# A nanobody against a bacterial MmcQ-like protein: mutation by mutation

Target, bacterial MmcQ-like protein: MDFQQLRRYCLAKPGAIEDFPFGDDTHVIKVGGKMFALLTEKEQIPHISLKGEPEFSELLRAQYDAVKPGYHLNKRHWNTAEMDGSLPEEEVKGWIDLSYQLVVKGLKKAVRDELLM

Starting binder, a nanobody (VHH): QVQLQESGGGLVQAGGSLRLSCAASGGTRRVVSLAWFRQAPGKAREFAAGIILYADNIDYEDSVKGRFTISRDNAKNTMYLQMNSLKPEDTAVYYCAARKKVYLRVSRRPSEYDYWGKGTQVTVSS

Predicted structure:
């Protein structure tokens, strides 16, 4: 997946919005005011940071060289994937889905219920 | 090494129910998927049901949909197979299998599974 494909997939999630709190080059994708994806590009290689359960995040790092710990609060939950062509595209979409679901699970019920409509 | 132990097999009349358990121990933190396979006498081992532990993705073979329900208890590292409306055709040895490879799709292929239990016999009489 290229940068725009990743960006479009993230923004297709219900209630997803894009924000630029760190400048134009860093795309923060939020739902209910909470980040579920952070997208950057270095030397034309997309990088996506995603939230996950700690044990699953560890398994990803152990099995994929292109997956490293993220630089965010609660470091056990965040990984950064380098989209260098080594990662299965459908799996990365699944990781985006899990990040989105985990963040939505932490939202207030009223906000969460509106997103599930 | 992951160890898998099945239990709950036995003899049941057609229309009856059984609940199978698969207790996992050892290096289970590296397990991403668990599945039930079954083997009738003289036949190949076939997929029955499976689950992705971190995504709650569940898959059932068509012949068991609506009758079998897979579930899990993460605290006990145990997977269950509730089998309802049992038929003589469900008679088989049922195997628990574990997969370490990180994929969010359940595999129906026995060759994709790294660890296997010894199986538990299920016999459904008329």
């Amino acid at each position: 997946m290229d940068f725009q494909q990743l960006r479009r997939y993230c923004l297709a999630k219900p209630g997803a919005i894009e924000d630029f709190p760190f400048g134009d080059d860093t795309h923060v994708i939020k739902v209910g005011g909470k980040m579920f994806a952070l997208l950057t590009e270095k030397e034309q290689i997309p990088h996506i940071s995603l939230k996950g359960e700690p044990e699953f995040s560890e398994l990803l790092r152990a099995q994929y060289d292109a997956v490293k710990p993220g630089y965010h609060l609660n470091k056990r939950h965040w990984n950064t994937a380098e989209m260098d062509g080594s990662l299965p595209e459908e799996e990365v979409k699944g990781w985006i889905d899990l990040s989105y679901q985990l963040v939505v699970k932490g939202l207030k019920k009223a906000v969460r219920d509106e997103l599930l409509m | 090494q992951v160890q898998l132990q099945e239990s709950g097999g036995g003899l049941v009349q057609a229309g009856g129910s059984l609940r199978l358990s698969c207790a996992a121990s050892g290096g289970t933190r590296r397990v991403v998927s668990l599945a039930w396979f079954r083997q009738a006498p003289g036949k190949a081992r076939e997929f029955a049901a499976g689950i992705i532990l971190y995504a709650d993705n569940i898959d059932y073979e068509d012949s068991v949909k609506g009758r079998f329900t897979i579930s899990r208890d993460n605290a006990k590292n145990t997977m269950y197979l509730q089998m309802n409306s049992l038929k003589p055709e469900d008679t088989a040895v049922y195997y628990c299998a574990a997969r370490k490879k990180v994929y969010l799709r359940v595999s129906r292929r026995p060759s994709e599974y790294d660890y296997w239990g010894k199986g538990t016999q299920v016999t459904v009489s008329s």

Residues are numbered sequentially along each chain as shown, not by an antibody numbering scheme. Structures and outcomes alike are computed; no experiment stands behind any of them.

## The site

The nanobody sits on a mostly helical face of the target. Phe56, Leu59, Leu60, Trp95 and Leu98 give this face its greasy character, with Gly94 among them. Glu55 and Glu91 add negative charge, Gln63 and Gln101 are polar, and Tyr64 lies in a neighboring loop.

In the starting model, CDR3 does most of the work. The binder's Val102 packs against the target's Phe56, Leu59, Leu60 and Gln63, and its backbone hydrogen-bonds to Gln63 and Tyr64. Next to it, Tyr103 lies against Glu91. Leu104 reaches Phe56, Glu91, Gly94 and Leu98, with a backbone hydrogen bond to Glu91. Lys100 adds a backbone hydrogen bond to Gln63.

The other loops work at the edge. From CDR1, Arg29 forms a salt bridge with the target's Glu55 and Arg30 rests on Leu59. From CDR2, Tyr54 covers Phe56 and Leu59.

Each mutant below is compared with the reference, meaning the best design so far.

## 1. p.Val106Ile

Val106 is in the binder's CDR3 but has no steady contact with the target. The mutation adds a little apolar bulk.

p.Val106Ile was evaluated for its effect on binding to the target, and the predicted call is favorable. The mutant becomes the reference.

Ile106 does not touch the target either. Elsewhere, Tyr54 now packs on the target's Glu55 instead of Leu59, and the backbone of Arg105 bonds to Glu91. The Arg29 salt bridge and Val102's backbone bond to Tyr64 disappear. These mixed changes do not explain the gain.

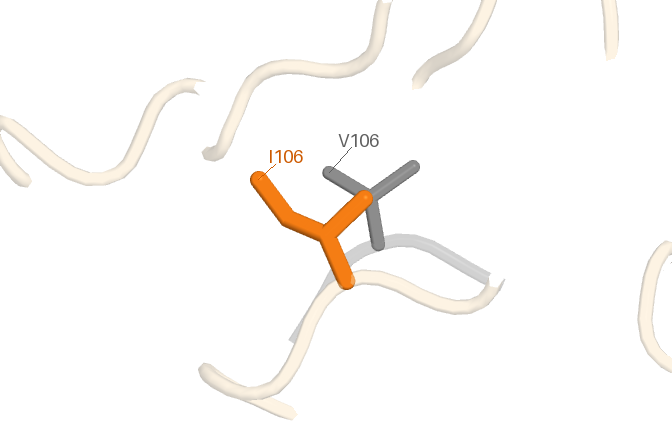
p.Val106Ile in close-up, with the old side chain in gray and the new one in orange; target residues would be blue, but none is close enough to be drawn. Dashes in these pictures mark polar contacts in a single prediction; the text goes by what most predictions agree on, which may be fewer bonds.

## 2. p.Ala55Leu

Ala55, in CDR2, makes a small apolar contact with the target's Leu98. Leucine keeps the apolar character and is much larger.

After p.Ala55Leu, the binder is predicted to show a loss in affinity relative to the reference, which stays as it is.

Leu55 packs on the target's Glu53, Phe56 and Leu98, a broader footprint than alanine's. Val102 and Tyr54 also regain contacts, while Arg105 loses its backbone bond to Glu91. The contacts alone do not account for the loss; extra touching is evidently no guarantee of a better prediction.

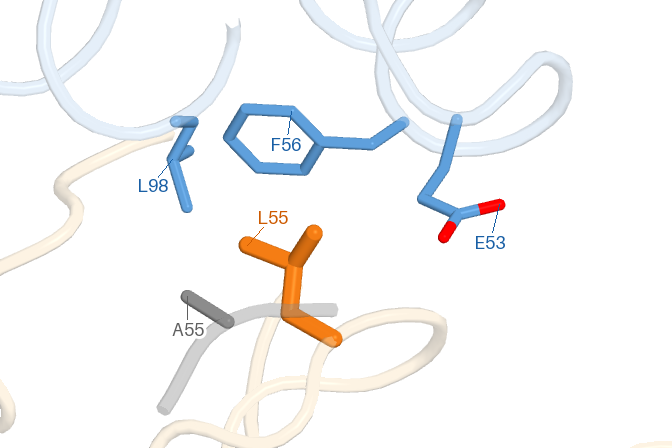
p.Ala55Leu in close-up, with the target's Glu53, Phe56 and Leu98.

## 3. p.Arg30Trp/p.Tyr54Ile/p.Arg105Ser

This mutant changes three loops. Arg30 (CDR1) only grazes the target's Glu55 and Leu59. Tyr54 (CDR2) hydrogen-bonds to Glu55 and packs on it and on Phe56. Arg105 (CDR3) offers a backbone hydrogen bond to Glu91.

As a variant of the reference, the triple mutant is predicted to be a weaker binder of the target. None of its mutations is carried forward.

Trp30 packs firmly on Glu55 and Leu59, and Ser105 adds a side-chain hydrogen bond to Glu91 while keeping the backbone one. Ile54 holds only Phe56, and Ala55 lets go of Leu98. Isoleucine has no hydroxyl to bond with Glu55, which may contribute, but the three mutations cannot be separated here.

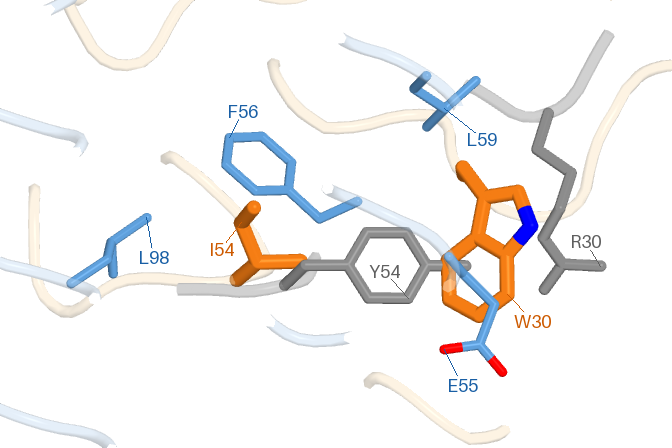
p.Arg30Trp and p.Tyr54Ile in close-up, with the target's Glu55, Phe56, Leu59 and Leu98.

## 4. p.Tyr54Asn/p.Tyr103Asn/p.Leu104Phe

Tyr54 again starts with its hydrogen bond to the target's Glu55 and its packing on Glu55 and Phe56. Tyr103 packs on Glu91. Leu104 sits against Phe56, Gly94, Trp95 and Leu98, with its backbone bonded to Glu91.

Binding with this triple mutant worsens by a large margin in the prediction, and the reference is unchanged.

The model finds no reliable placement for the mutant, so there are no new contacts to read. Asparagine is smaller and more polar than tyrosine, and phenylalanine is bulkier than leucine. Any of these changes could be responsible, alone or together.

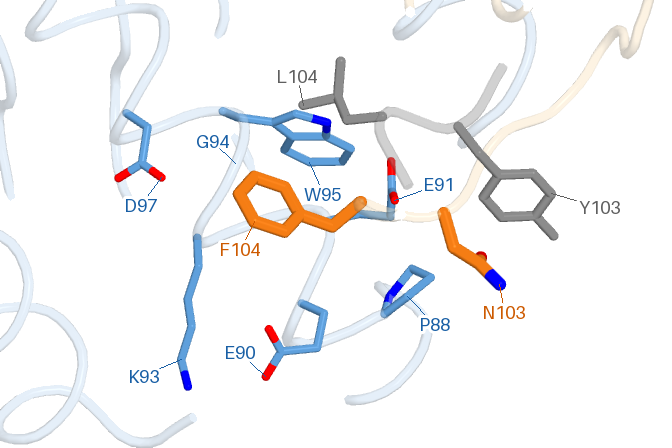
p.Tyr103Asn and p.Leu104Phe laid onto the earlier design's pose, with target residues including Glu91, Gly94 and Trp95.

## 5. p.Leu104Phe

Here the CDR3 mutation at Leu104 is tested alone. The leucine's surroundings are as before: the target's Phe56, Gly94, Trp95 and Leu98, plus the backbone bond to Glu91.

Introducing p.Leu104Phe into the binder is predicted to lower its affinity for the target sharply. Leu104 stays.

Again the model cannot settle on a dependable pose. This mutation is therefore damaging by itself, although the share of the two asparagines in the previous mutant remains unknown. A likely reason is size: the aromatic ring may be too large for the space leucine fills.

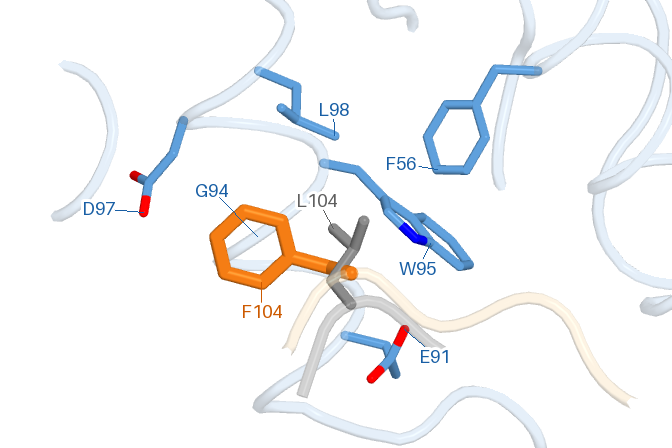
p.Leu104Phe in close-up, with target residues including Phe56, Glu91, Gly94, Trp95 and Leu98.

## 6. p.Leu104Asp

The same leucine is now replaced by a small, negatively charged residue. The old side chain packs on the target's Phe56, Gly94, Trp95 and Leu98.

p.Leu104Asp was evaluated for its effect on binding to the target, and the predicted call is strongly unfavorable. The reference keeps Leu104.

No trustworthy interface emerges from the model. Aspartate probably fails because it places a charge among apolar neighbors, with the target's negative Glu91 close by.

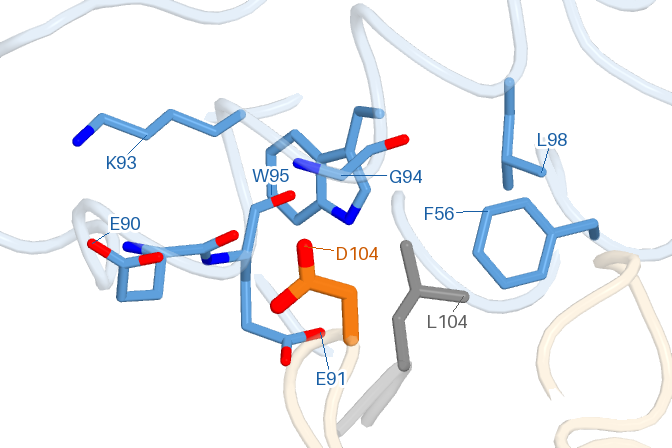
p.Leu104Asp laid onto the earlier design's pose, with target residues including Phe56, Glu91, Gly94, Trp95 and Leu98.

## 7. p.Val102Leu

Val102, in CDR3, packs on the target's Phe56, Leu59 and Gln63, and its backbone hydrogen-bonds to Gln63. Leucine is apolar too, and slightly larger.

After p.Val102Leu, the binder is predicted to show rough parity in affinity with the reference. The mutation is not carried forward, so Val102 remains.

Leu102 packs on Phe56, Leu59 and Leu60, giving up its packing on Gln63 but keeping the backbone bond. Arg29 also touches the target's Ala62. The similar result fits the exchange of one apolar side chain for another.

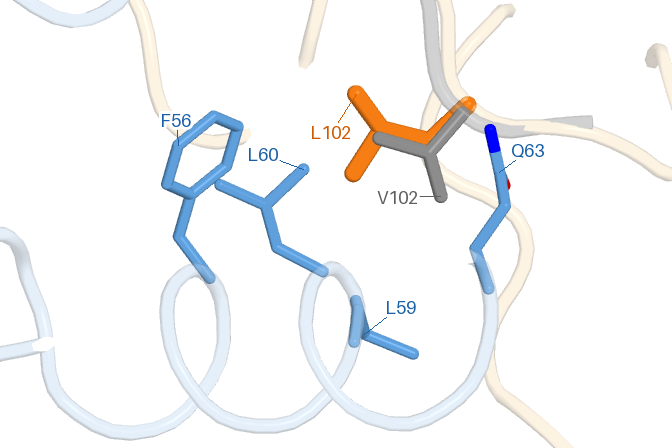
p.Val102Leu in close-up, with the target's Phe56, Leu59, Leu60 and Gln63.

## 8. p.Val102Tyr

At the same position, tyrosine brings a large aromatic ring and a hydroxyl. The valine it replaces rests on the target's Phe56, Leu59 and Gln63.

As a variant of the reference, p.Val102Tyr is predicted to be a much weaker binder of the target. Val102 stays.

The model loses confidence in where the binder sits, and no new contacts can be trusted. Tyrosine is far bulkier than valine or leucine, so crowding is a reasonable suspicion.

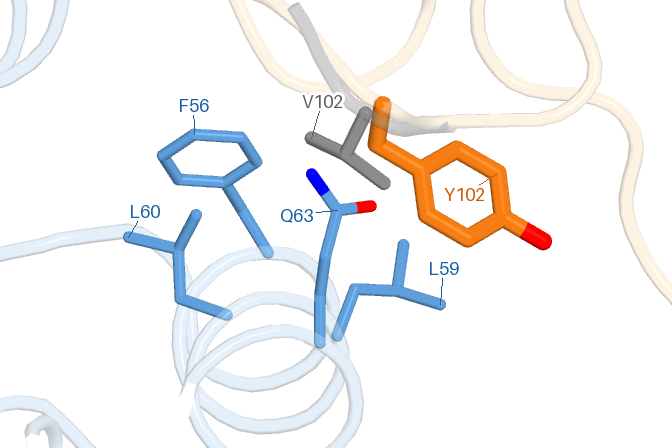
p.Val102Tyr in close-up, with the target's Phe56, Leu59, Leu60 and Gln63.

## 9. p.Arg105Phe

Arg105, near the middle of CDR3, contributes a backbone hydrogen bond to the target's Glu91. The mutation swaps a long, positive side chain for an apolar aromatic one.

Binding with p.Arg105Phe worsens in the prediction, and Arg105 is retained.

Phe105 makes only marginal contact with Glu91, and the backbone bond is gone. Arg29 gains packing on the target's Leu59, apparently without making up the difference. The lost hydrogen bond may be part of the cause.

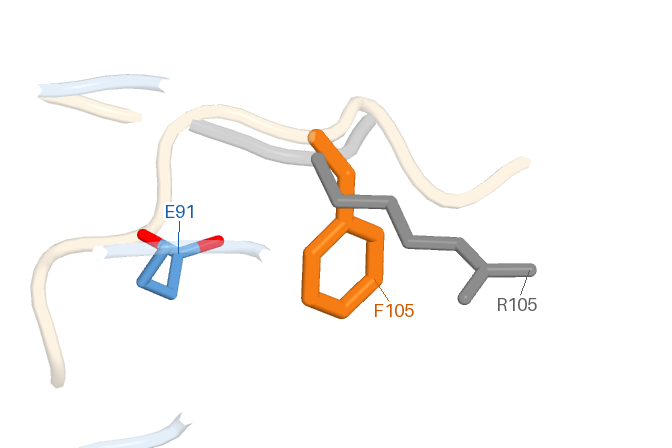
p.Arg105Phe in close-up, with the target's Glu91.

## 10. p.Val102Met

This mutation returns to Val102 and its apolar contacts with the target's Phe56, Leu59 and Gln63. Methionine is also apolar, but longer and more flexible than valine.

Introducing p.Val102Met into the binder is predicted to lower its affinity for the target greatly. The reference does not change.

The modelled complex has no dependable arrangement. Since leucine, another larger apolar residue, is roughly neutral in this same reference, neither greasiness nor added size is a full explanation, and the contacts offer no better one.

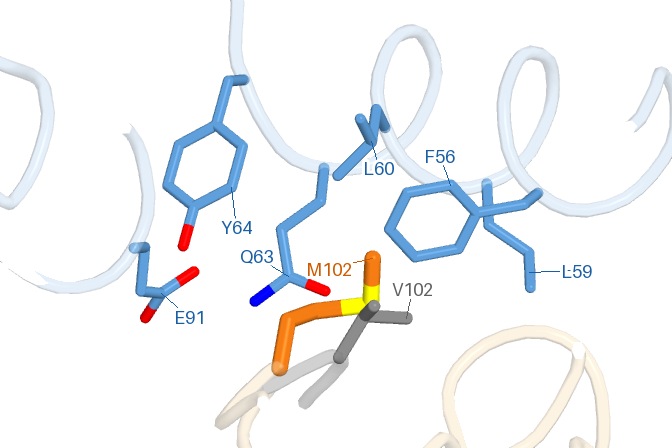
p.Val102Met in close-up, with target residues including Phe56, Leu59, Leu60 and Gln63.

## 11. p.Tyr103Leu

Tyr103, in CDR3, lies against the target's Glu91. Leucine removes both the ring and the hydroxyl.

p.Tyr103Leu was evaluated for its effect on binding to the target, and the predicted call is favorable. Leu103 joins Ile106 in the new reference.

Leu103 still packs on Glu91, and Arg29 now rests on the target's Leu59. The tyrosine made no hydrogen bond in the model, so its hydroxyl may have contributed little. Beyond that, the contacts say little about why leucine is better.

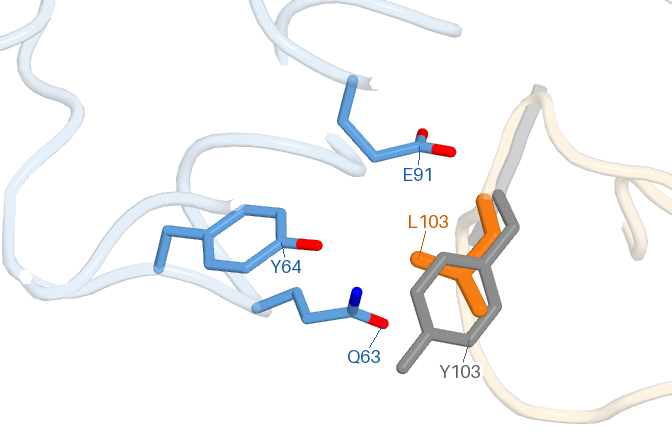
p.Tyr103Leu in close-up, with the target's Gln63, Tyr64 and Glu91.

## 12. p.Val31Ile/p.Leu103Arg/p.Arg109Asp

Val31 (CDR1) and Arg109 (CDR3) have no steady contact with the target. Leu103 packs on Glu91. The mutant makes a small apolar change, puts a positive charge beside Glu91, and reverses the charge at position 109.

After the triple mutation, the binder is predicted to show a loss in affinity relative to the reference, which remains in place.

Arg103 hydrogen-bonds to the target's Gln63 and Tyr64 and still packs on Glu91. Ile31 and Asp109 touch nothing on the target, and Arg29 loses Leu59. The richer contacts at position 103 do not explain the decline, and no single mutation can be blamed.

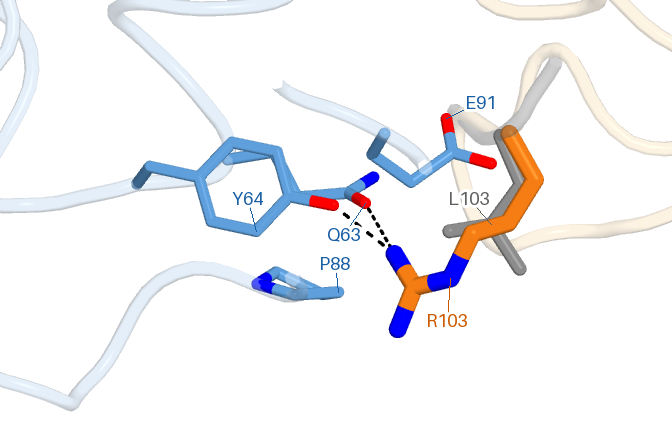
p.Leu103Arg in close-up, with the target's Gln63, Tyr64, Pro88 and Glu91.

## 13. p.Tyr54Leu/p.Leu103Gly/p.Arg105Gln

Tyr54 hydrogen-bonds to the target's Glu55 and packs on Glu55 and Phe56. Leu103 covers Glu91, and Arg105 gives its backbone bond to the same glutamate.

As a variant of the reference, this triple mutant is predicted to be a far weaker binder of the target. All three original residues stay.

Leu54 keeps the packing but not the hydrogen bond. Gly103 scarcely meets Glu91, while Gln105 packs on Glu90 and preserves the backbone bond. Glycine has no side chain to cover the target, a plausible contributor, though the mutations are not tested separately.

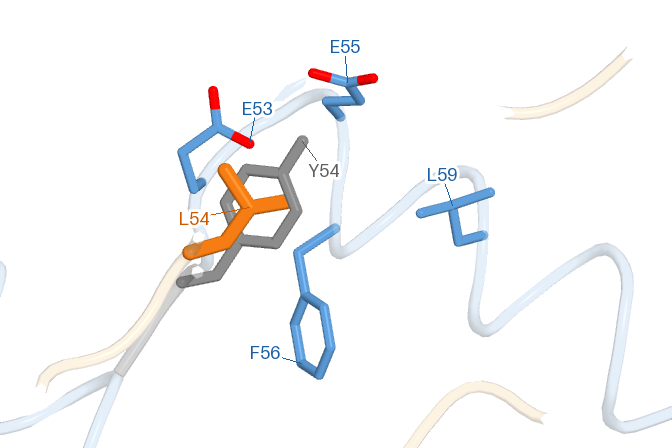
p.Tyr54Leu in close-up, with the target's Glu53, Glu55, Phe56 and Leu59.

## 14. p.Val31Ile/p.Leu34Met/p.Lys100Leu

Val31 and Leu34, both in CDR1, make no steady contact with the target. Lys100, in CDR3, comes only loosely near Gln63. The mutant exchanges two apolar residues for others and replaces a positive charge with an apolar side chain.

Binding with this triple mutant improves in the prediction. Ile31, Met34 and Leu100 all enter the reference.

None of the new residues steadily touches the target. Instead, Tyr54 gains packing on Leu59, while Val102 gains packing on Leu60 and a backbone bond to Tyr64. Arg29 drops Leu59. The benefit may be indirect, through the binder's own loops, but it cannot be divided among the mutations.

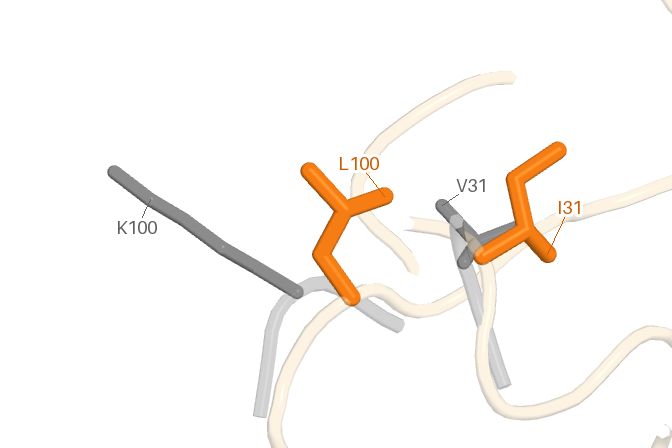
p.Val31Ile and p.Lys100Leu in close-up; no target residue is close enough to be drawn.

## 15. p.Arg29Lys

Arg29, in CDR1, now makes only faint contact with the target's Glu55 and Leu59. Lysine preserves its positive charge.

Introducing p.Arg29Lys into the binder is predicted to keep its affinity for the target about the same. The reference retains Arg29.

Lys29 packs on Glu55 and forms a salt bridge with it. That looks like an improvement, yet the prediction barely responds. Either positive residue seems acceptable at this edge of the site.

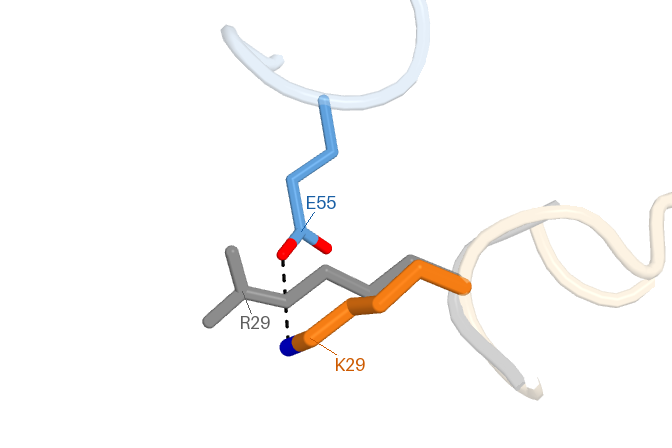
p.Arg29Lys in close-up, with the target's Glu55.

## 16. p.Val102Leu

This mutation is tested again, now in a reference carrying Ile31, Met34, Leu100 and Leu103. Val102 packs on the target's Phe56, Leu59, Leu60 and Gln63, with backbone bonds to Gln63 and Tyr64.

p.Val102Leu was evaluated for its effect on binding to the target, and the predicted call is strongly unfavorable. Val102 stays.

This time the model yields no reliable pose, whereas the earlier test was near neutral. The surrounding sequence evidently matters, but the contacts do not show which change makes leucine unwelcome.

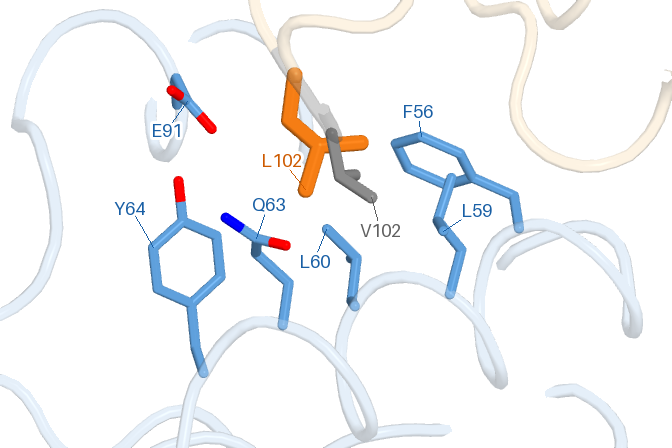
p.Val102Leu in close-up, with target residues including Phe56, Leu59, Leu60, Gln63 and Tyr64.

## 17. p.Tyr54Lys

Tyr54, in CDR2, now packs on the target's Glu55, Phe56 and Leu59. Lysine offers a positive charge to Glu55 in place of an aromatic ring.

After p.Tyr54Lys, the binder is predicted to show a large loss in affinity relative to the reference. Tyr54 is kept.

Lys54 does form a salt bridge with Glu55 and still packs on Phe56, but Leu59 is uncovered. Leu104 gains contact with Trp95. The likely trade is a poor one: the salt bridge does not seem to repay the loss of the aromatic surface.

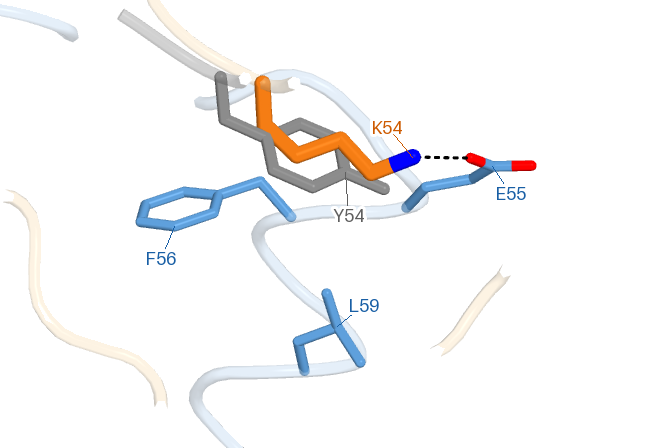
p.Tyr54Lys in close-up, with the target's Glu55, Phe56 and Leu59.

## 18. p.Leu104Tyr

Leu104, in CDR3, packs on the target's Phe56, Gly94 and Leu98 and keeps its backbone bond to Glu91. Tyrosine is larger and carries a hydroxyl.

As a variant of the reference, p.Leu104Tyr is predicted to be a much weaker binder of the target. The reference is unchanged.

The model gives no convincing placement. As with phenylalanine, the ring is probably too bulky for leucine's position.

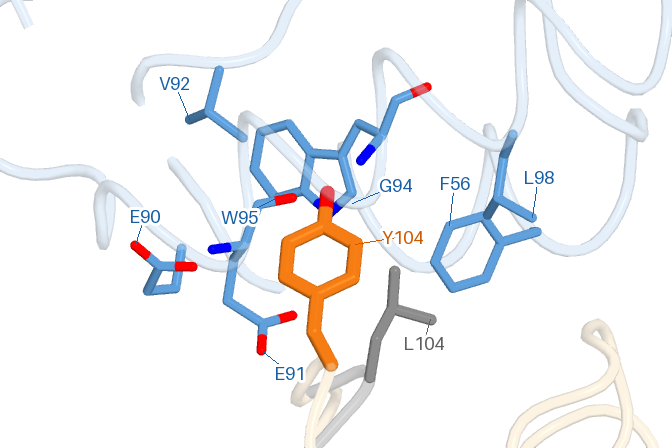
p.Leu104Tyr laid onto the earlier design's pose, with target residues including Phe56, Glu91, Gly94, Trp95 and Leu98.

## The final design

The best design overall is the mutant from section 14, carrying p.Val31Ile, p.Leu34Met, p.Lys100Leu, p.Tyr103Leu and p.Val106Ile. It is predicted to bind far better than the starting nanobody, through a confidently modelled interface.

Final binder: QVQLQESGGGLVQAGGSLRLSCAASGGTRRIVSMAWFRQAPGKAREFAAGIILYADNIDYEDSVKGRFTISRDNAKNTMYLQMNSLKPEDTAVYYCAARLKVLLRISRRPSEYDYWGKGTQVTVSS

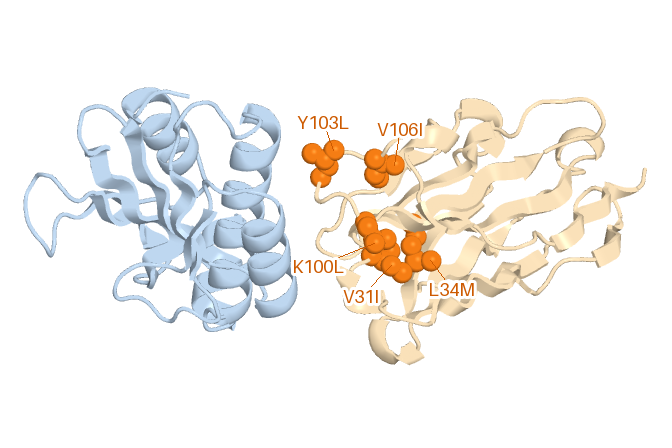
The whole final complex, with the target in pale blue, the binder in pale orange and the side chains that differ from the start as orange spheres.

## What this target wants from a binder

The predictions favor a compact apolar core in CDR3. Leu104 is its strictest position: it faces the target's Phe56, Gly94 and Leu98, and phenylalanine, tyrosine and aspartate each cause a large predicted loss on their own. Val102 is nearly as demanding. Tyrosine and methionine fail there, and leucine is tolerated in one background but not in another.

At position 103, leucine against the target's Glu91 is favored over tyrosine. Asparagine, arginine and glycine appear only in losing combinations, so their own effects are uncertain. Arg105 is best kept: phenylalanine is worse alone, while serine and glutamine are tested only alongside other mutations.

In CDR2, the predictions favor an aromatic Tyr54 over the target's Glu55, Phe56 and Leu59. Lysine is much worse despite its salt bridge; isoleucine, leucine and asparagine also lose, but always in company. Ala55 should stay small. In CDR1, position 29 accepts arginine or lysine beside Glu55.

Residues away from the target matter too. Ile106 helps alone, and Ile31, Met34 and Leu100 help as a group, although Ile31 also occurs in a losing mutant. The main things to avoid are bulky rings or charge at position 104, large changes at position 102, and the assumption that more contacts mean better predicted binding.